Student: The target is a CSD domain-containing protein from Pseudomonas: MSEAKVAKVKMFNTKLKAGFLDYEIDEDDVVLPSEAVGSLDLKNGDEVSFEVIKKGDKHHATNVKLK

The starting antibody Fv is: VH: QVQLVQSGAEVKKPGASVKVSCKASGFTFTEYLIHWVRQAPGQRLEWMGWIRAFDGETIYDAKFQGRVTITRDTSASTAYMELSSLRSEDTAVYYCARDNGVEPDNEVWGQGTLVTVSS VL: DIVMTQSPDSLAVSLGERATINCKSSQSLYDENFRKILLAWYQQKPGQPPKLLIYWASKRASGVPDRFSGSGSGTDFTLTISSLQAEDVAVYYCKQDNLKDTFGGGTKVEIK

In silico complex, binder last:
Amino acid sequence: MSEAKVAKVKMFNTKLKAGFLDYEIDEDDVVLPSEAVGSLDLKNGDEVSFEVIKKGDKHHATNVKLK
Amino acid sequence: QVQLVQSGAEVKKPGASVKVSCKASGFTFTEYLIHWVRQAPGQRLEWMGWIRAFDGETIYDAKFQGRVTITRDTSASTAYMELSSLRSEDTAVYYCARDNGVEPDNEVWGQGTLVTVSS
Amino acid sequence: DIVMTQSPDSLAVSLGERATINCKSSQSLYDENFRKILLAWYQQKPGQPPKLLIYWASKRASGVPDRFSGSGSGTDFTLTISSLQAEDVAVYYCKQDNLKDTFGGGTKVEIK
Repeated sequence: MSEAKVAKVKMFNTKLKAGFLDYEIDEDDVVLPSEAVGSLDLKNGDEVSFEVIKKGDKHHATNVKLK
Repeated sequence: QVQLVQSGAEVKKPGASVKVSCKASGFTFTEYLIHWVRQAPGQRLEWMGWIRAFDGETIYDAKFQGRVTITRDTSASTAYMELSSLRSEDTAVYYCARDNGVEPDNEVWGQGTLVTVSS
Repeated sequence: DIVMTQSPDSLAVSLGERATINCKSSQSLYDENFRKILLAWYQQKPGQPPKLLIYWASKRASGVPDRFSGSGSGTDFTLTISSLQAEDVAVYYCKQDNLKDTFGGGTKVEIK
């Protein structure tokens, strides 16, 4: 299990319910996928706790909770 | 490898329905929207609607509202588009495409499915 | 719903010359939450699905030659092919992807 991290929502696409977190790994922002958002009502600047998994060449947030 | 594979060509009579499948492989299906887009011979592209795979929410173009139903089966990683009350002007190639929305460069299209509506 | 108006309907350009295609939306395509312009350009050749060329108005998709560029903001957008090649003969579409997607009417590009 990866250790929990905290960051703000950087960009959010409301159609997809997905976006990016202001947390950089390997020069890329962590992806906030729609599965991790679920029913959360997120907007830019919201602070979330999350864990990171690697999917291909990208890093995705999991276990996302609004702080 | 990432791909969308659509069901085979269909020939239908006016008034019938058609259901086209779009099977995903090589990626996590629930992270994407699936769009349906059609193109009649020699005509422009027409967007029909999308489904959000993780919760099944749909949005349709007004032109198709009431005749189109987009569904998915997450256990089969497959999206479906059903068009009812077919008419000859529904003759077209029907495409599915995945859309991450936050990484547009990851867009992938199915091969297309020809649906022919003739009496 | 957002209306997309594409011009011209067809365009004949000599090899090596500049091709310019315009697209107009009925409202701004800038998404304030996502902080991107939700406008894309596609190339389509006969018998093939569309191929993404440009997204977010100006970002070139992977593998797309640098002779293709997109520009514009607000409601007015342009696709430019700086030096037309034979393989660029195709129909080009703009698309907005706010909540619902809308394609422009297409522009057929031919060799003069």

Tutor: All structures and binding outcomes here are computed by a model, not measured.

Student: Numbering each chain sequentially, with H: for heavy, L: for light and no prefix for the target, what does H:Arg52Glu do? This CDR-H2 arginine hydrogen-bonds to the Lys15 backbone and lies against the like-charged Lys17.

Tutor: The variant is predicted to bind far worse, with no reliable pose. Glutamate might seem to suit Lys17, but it cannot donate that hydrogen bond, which may matter more.

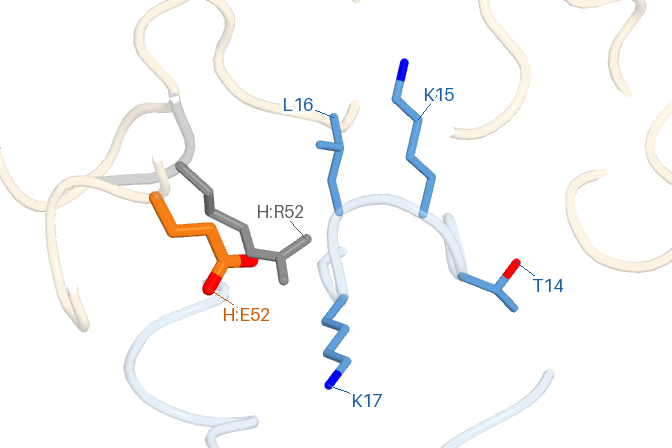
H:Arg52Glu beside target Thr14, Lys15, Leu16 and Lys17, with the old side chain gray, the new one orange and the target blue. These views use one predicted model apiece and draw its polar contacts as dashes; the text counts only contacts that most of the models share.

Student: What about H:Asp99Asn with L:Asp97Pro? The first aspartate grazes Lys15 and Leu16; the second, in CDR-L3, hydrogen-bonds to Lys15 through its backbone.

Tutor: The pair comes out behind in the prediction, and its placement is uncertain. Removing two negative charges near Lys15 could be responsible, as could proline's backbone constraint.

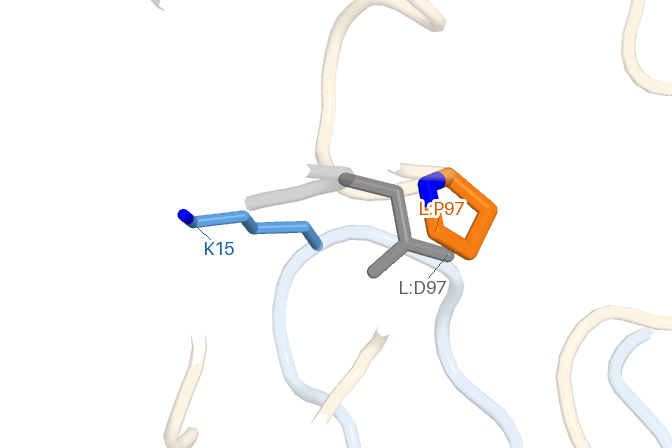
L:Asp97Pro with target Lys15.

Student: And H:Val102Ile with H:Asn106Glu, in CDR-H3? The valine rests on Ala18, Gly19 and Phe20, while the asparagine has no steady contact.

Tutor: This is predicted to bind better and becomes the incumbent. H:Ile102 also reaches Leu16, and L:Asn33 gains a hydrogen bond to the Asn44 backbone. Fuller hydrophobic packing is plausible, though H:Glu106, making no lasting contact, could contribute indirectly.

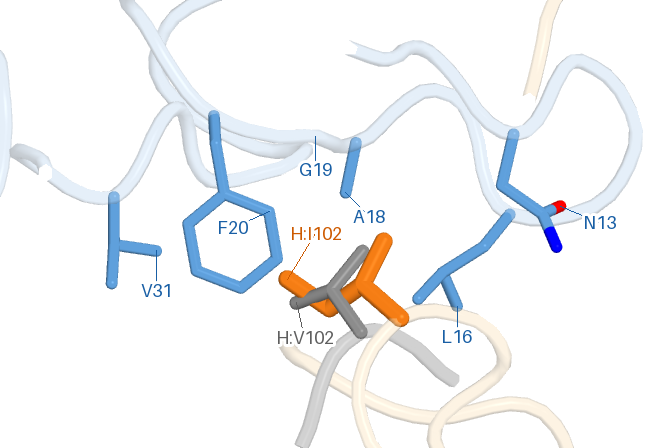
H:Val102Ile among target Asn13, Leu16, Ala18, Gly19, Phe20 and Val31.

Student: H:Leu33, in CDR-H1, packs against Lys15 and Leu16. How does H:Leu33Phe fare?

Tutor: It is predicted to be severely damaging, leaving no dependable pose. The rigid ring may not fit where leucine does.

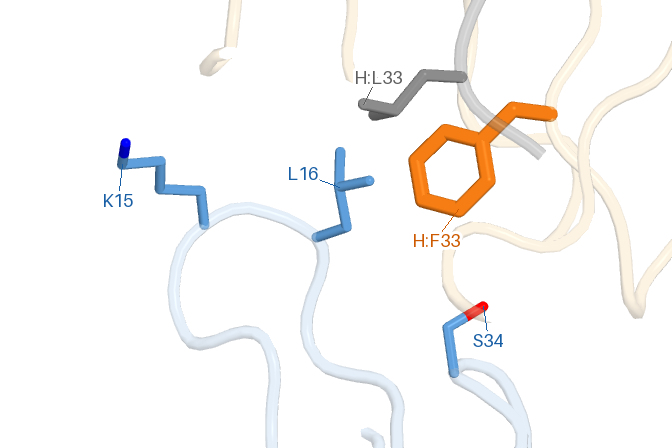
H:Leu33Phe near target Lys15, Leu16 and Ser34.

Student: What of H:Glu103Phe? That CDR-H3 glutamate has no consistent partner on the target.

Tutor: The substitution is computed to be favorable and is kept. The ring settles against Phe20, Val31 and Lys58, although H:Ile102 loses Leu16. It probably covers a hydrophobic surface that glutamate suits poorly.

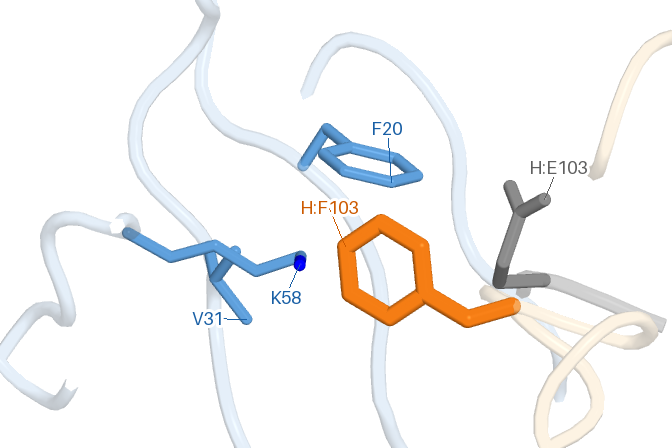
H:Glu103Phe with target Phe20, Val31 and Lys58.

Student: Take H:Leu33Trp with L:Asn33His. The leucine contacts Lys15 and Leu16, and the CDR-L1 asparagine hydrogen-bonds to Phe12 and Asn44.

Tutor: The variant falls far behind in the prediction, without a trustworthy pose. Tryptophan may repeat phenylalanine's problem, but histidine could also disturb those bonds.

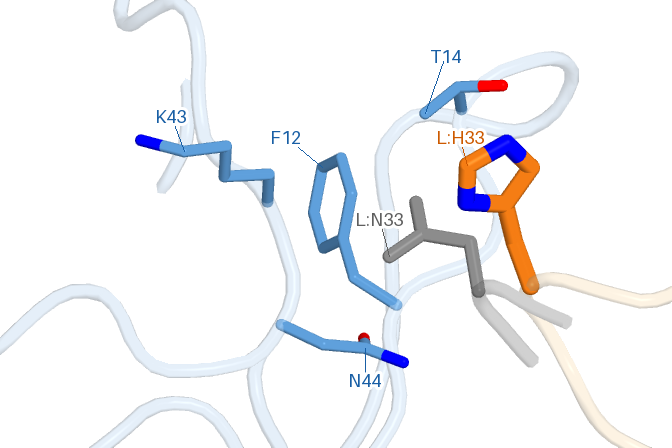
L:Asn33His near target Phe12, Thr14, Lys43 and Asn44.

Student: And H:Leu33Ile, at that same contact with Lys15 and Leu16?

Tutor: It is predicted to be tolerated, but the incumbent stays. Isoleucine keeps both contacts, while H:Ile102 regains Leu16 and H:Phe54 loses Gly38. An aliphatic side chain of leucine's size seems to fit.

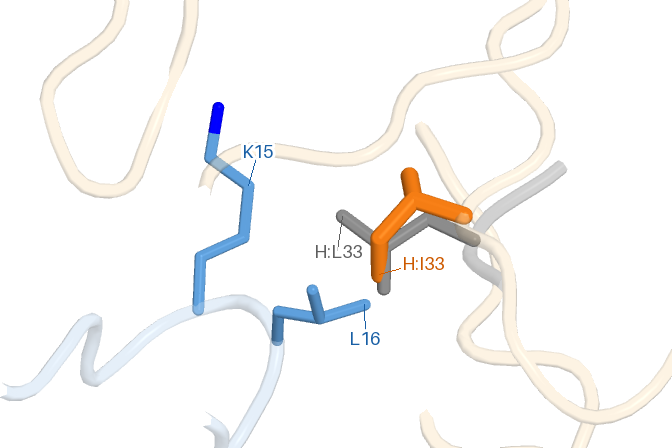
H:Leu33Ile against target Lys15 and Leu16.

Student: How about H:Glu31Arg with H:Phe103Tyr? The CDR-H1 glutamate forms a salt bridge with Lys55, and the phenylalanine covers Phe20, Val31 and Lys58.

Tutor: Together they are predicted to destabilize the complex. H:Arg31 pairs with Glu35 but brings positive charge near Lys55, and H:Tyr103 keeps the ring's contacts. Either repulsion or an awkwardly placed hydroxyl could be the cost.

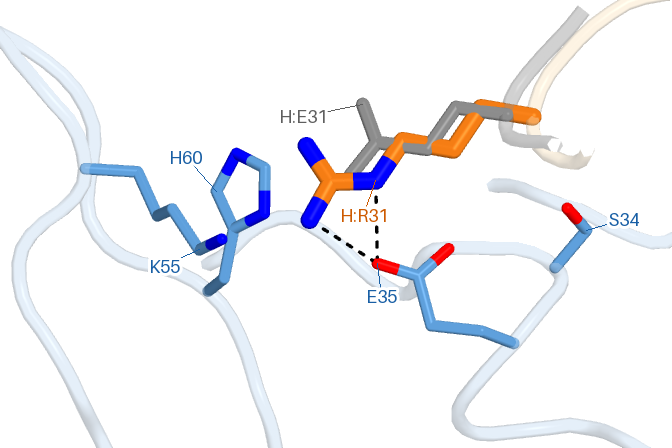
H:Glu31Arg among target Ser34, Glu35, Lys55 and His60.

Student: What happens with H:Phe54Ala and L:Asn98Tyr? The CDR-H2 ring lies on Lys17, Ser34 and Gly38, and the CDR-L3 asparagine's backbone hydrogen-bonds to Lys15.

Tutor: Predicted binding is about unchanged, so the pair is not adopted. H:Ala54 only brushes Ser34, and L:Tyr98 hardly meets Lys15. The lost contacts appear dispensable, unless the substitutions offset each other.

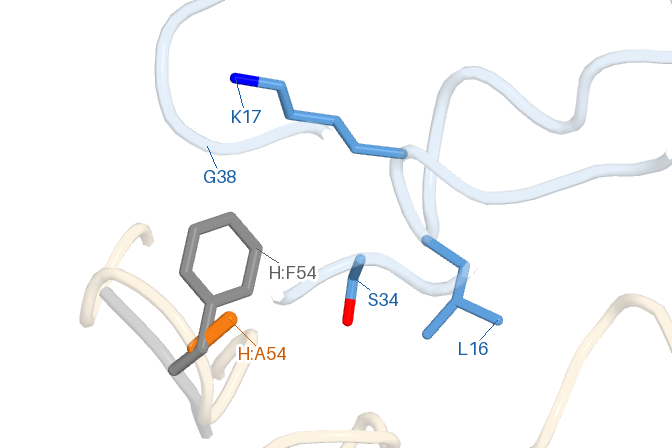
H:Phe54Ala near target Leu16, Lys17, Ser34 and Gly38.

Student: Suppose L:Asn98Tyr, at that Lys15 hydrogen bond, comes with H:Gly101Pro instead? This CDR-H3 glycine just skims Asn13 and Leu16.

Tutor: That variant comes out ahead in the prediction, and both substitutions join the incumbent. H:Pro101 packs against Asn13 and Leu16, while L:Tyr98 again only grazes Lys15. Proline may add surface and stiffen the loop, though its effect is not isolated.

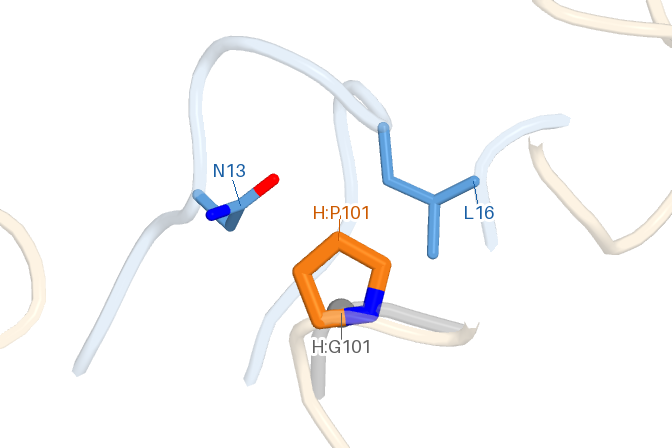
H:Gly101Pro with target Asn13 and Leu16.

Student: And L:Glu32Arg with L:Leu99Tyr? The old residues lightly touch Asn44 and Lys15, respectively.

Tutor: The prediction hardly moves, and neither is kept. L:Arg32 stays marginal to Asn44, L:Tyr99 finds no steady partner, and L:Asn33 loses its packing on Lys43. Both positions look peripheral.

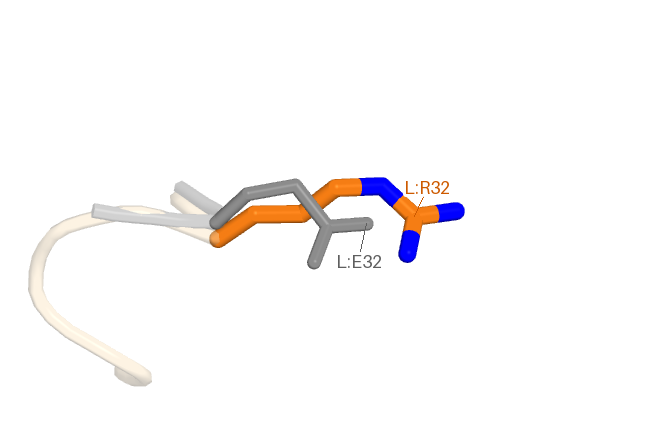
L:Glu32Arg, with no target residue close enough to be drawn.

Student: H:Thr28, in CDR-H1, scarcely reaches Lys55. What does H:Thr28Tyr do?

Tutor: It is computed to be neutral, leaving the incumbent in place. Tyrosine does pack against Lys55, but contact with a flexible lysine may be worth little.

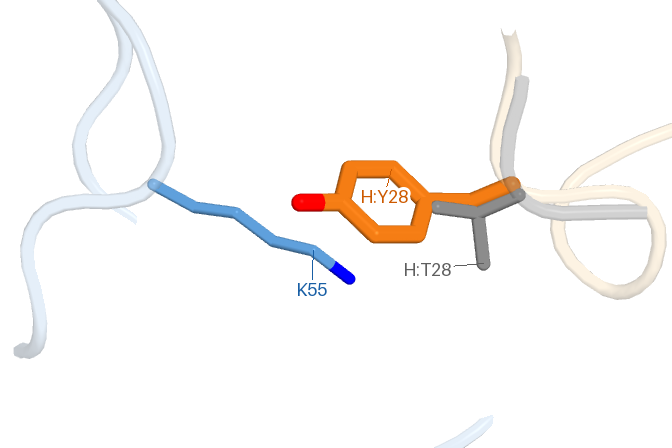
H:Thr28Tyr beside target Lys55.

Student: What about H:Tyr32Lys with L:Arg35Leu? The tyrosine grazes Leu16, and the CDR-L1 arginine hydrogen-bonds to Asn44.

Tutor: The pair is predicted to bind about as well and is set aside. H:Lys32 still grazes Leu16, L:Leu35 merely brushes Lys10, Met11 and Asn44, and L:Asn33 loses Lys43. The arginine's hydrogen bond seems nonessential.

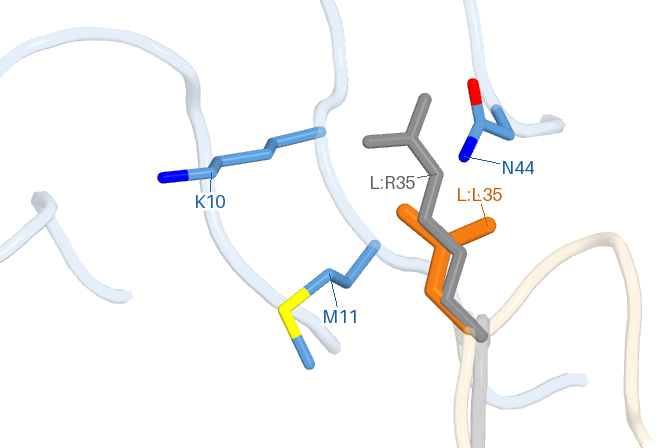
L:Arg35Leu near target Lys10, Met11 and Asn44.

Student: Consider H:Glu31Tyr with H:His35Gln. The glutamate has its salt bridge to Lys55, and the histidine is at the fringe of Lys15.

Tutor: This draws level in the prediction, so the incumbent stands. H:Tyr31 hydrogen-bonds to Lys55 and packs on Glu35 and His60, perhaps making up for the salt bridge. H:Gln35 remains at the fringe.

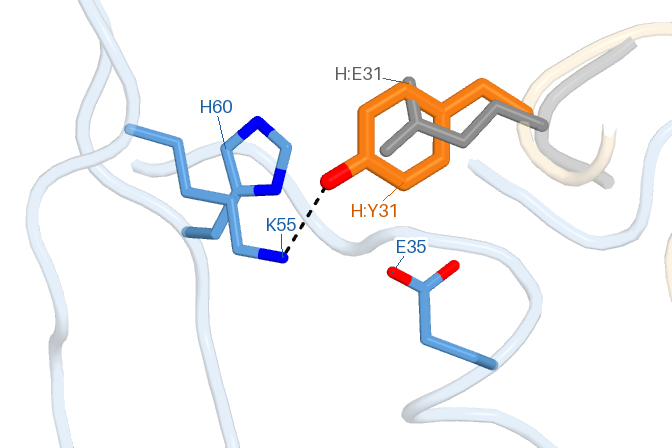
H:Glu31Tyr among target Glu35, Lys55 and His60.

Student: And H:Phe103Ser with L:Asp97Asn? The ring sits on Phe20, Val31 and Lys58, and the aspartate's backbone bonds to Lys15.

Tutor: The combination is computed to be unfavorable. H:Ser103 makes no steady contact, while L:Asn97 keeps the backbone bond. Losing the ring fits the earlier gain from adding it, although the lost charge may also count.

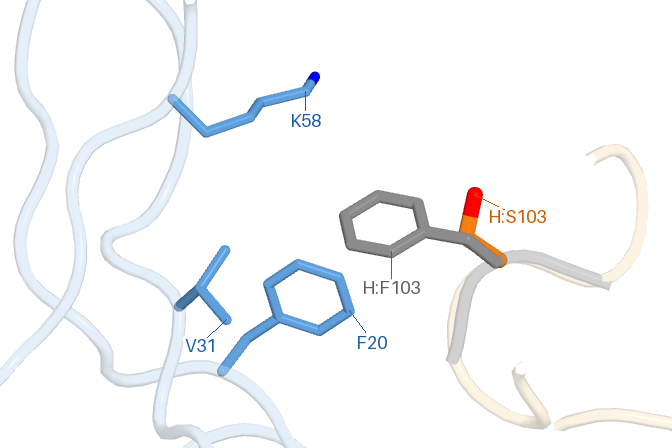
H:Phe103Ser near target Phe20, Val31 and Lys58.

Student: How do H:Tyr32Ala and H:Arg52Tyr fare together? The tyrosine skims Leu16; the arginine bonds to the Lys15 backbone and packs against Leu16 and Lys17.

Tutor: They are predicted to bind worse. H:Ala32 loses touch, and H:Tyr52 packs on Leu16 and hydrogen-bonds to its backbone and to Ser34. H:Phe54 gains Ser34, and H:Asp55 and H:Glu57 form salt bridges with Lys17. These gains may not replace arginine's hold on Lys15, but the alanine could share the blame.

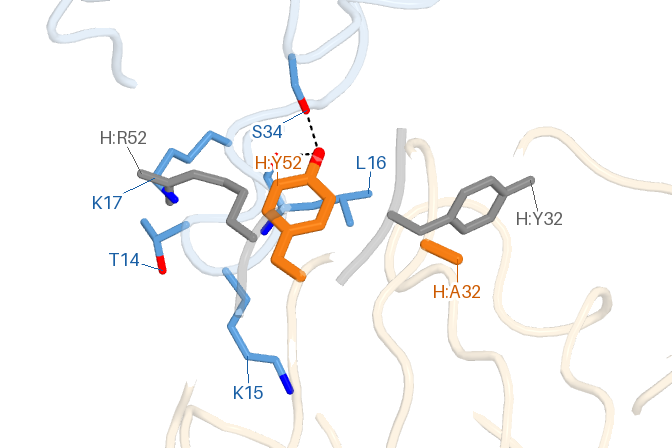
H:Arg52Tyr and H:Tyr32Ala with target Thr14, Lys15, Leu16, Lys17 and Ser34.

Student: What of H:Trp50Gln with L:Asp97Glu? Both old residues meet Lys15, the CDR-H2 tryptophan by packing and the aspartate through its backbone.

Tutor: They are predicted to be tolerated, without displacing the incumbent. H:Gln50 makes only faint contact with Lys15, while L:Glu97 preserves both bond and charge. The tryptophan's packing appears replaceable.

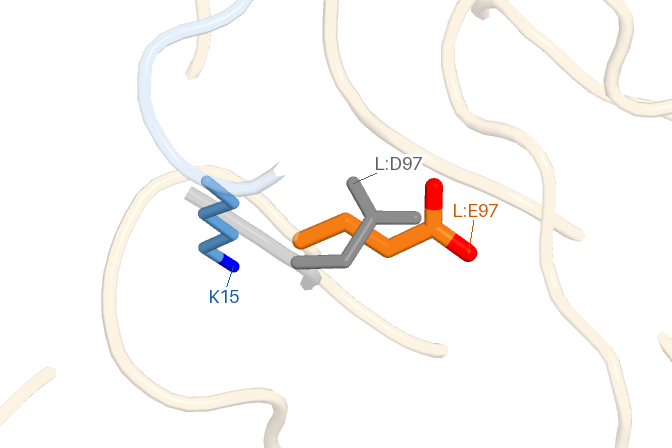
L:Asp97Glu with target Lys15.

Student: And H:Leu33Phe on the present incumbent, where the leucine still rests on Lys15 and Leu16?

Tutor: It is predicted to destabilize the complex greatly. This time phenylalanine keeps both contacts and H:Ile102 gains Leu16, so the contacts do not explain the loss. A poorly fitting ring remains a possibility.

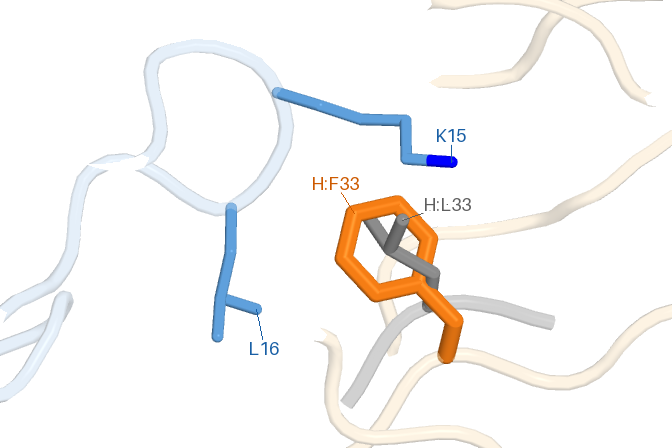
H:Leu33Phe against target Lys15 and Leu16.

Student: Which design is best overall?

Tutor: The incumbent carrying H:Gly101Pro, H:Val102Ile, H:Glu103Phe, H:Asn106Glu and L:Asn98Tyr, which has a confident modelled interface and is predicted to bind far better than the start: VH: QVQLVQSGAEVKKPGASVKVSCKASGFTFTEYLIHWVRQAPGQRLEWMGWIRAFDGETIYDAKFQGRVTITRDTSASTAYMELSSLRSEDTAVYYCARDNPIFPDEEVWGQGTLVTVSS VL: DIVMTQSPDSLAVSLGERATINCKSSQSLYDENFRKILLAWYQQKPGQPPKLLIYWASKRASGVPDRFSGSGSGTDFTLTISSLQAEDVAVYYCKQDYLKDTFGGGTKVEIK

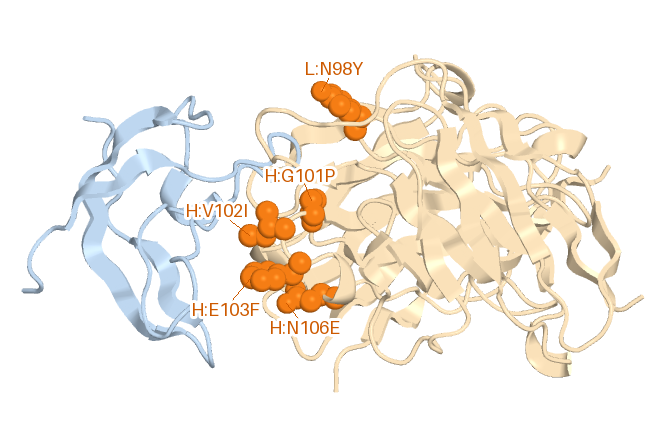
The final complex, with the target pale blue, the binder pale orange and side chains that differ from the start as orange spheres.

Student: So what does this target want from a binder?

Tutor: The predictions favor a hydrophobic CDR-H3: proline at H:101 against Asn13 and Leu16, isoleucine at H:102 over Ala18, Gly19 and Phe20, and phenylalanine at H:103 on Phe20, Val31 and Lys58. Only the phenylalanine's benefit is shown alone.

Around Lys15, they favor leucine or isoleucine at H:33 and arginine at H:52, with an acidic residue at L:97 offering its backbone. The best design also retains L:Asp101's salt bridge to Lys15, L:Asn33's hydrogen bonds to Phe12 and Asn44, and L:Phe34's packing on Met11, Phe12 and Asn13, though none is tested separately. Facing Lys55, glutamate or tyrosine suits H:31.

They argue most strongly against an aromatic ring at H:33 and glutamate at H:52. On the weaker evidence of paired substitutions, they also disfavor arginine at H:31, tyrosine at H:52, serine at H:103 and proline at L:97.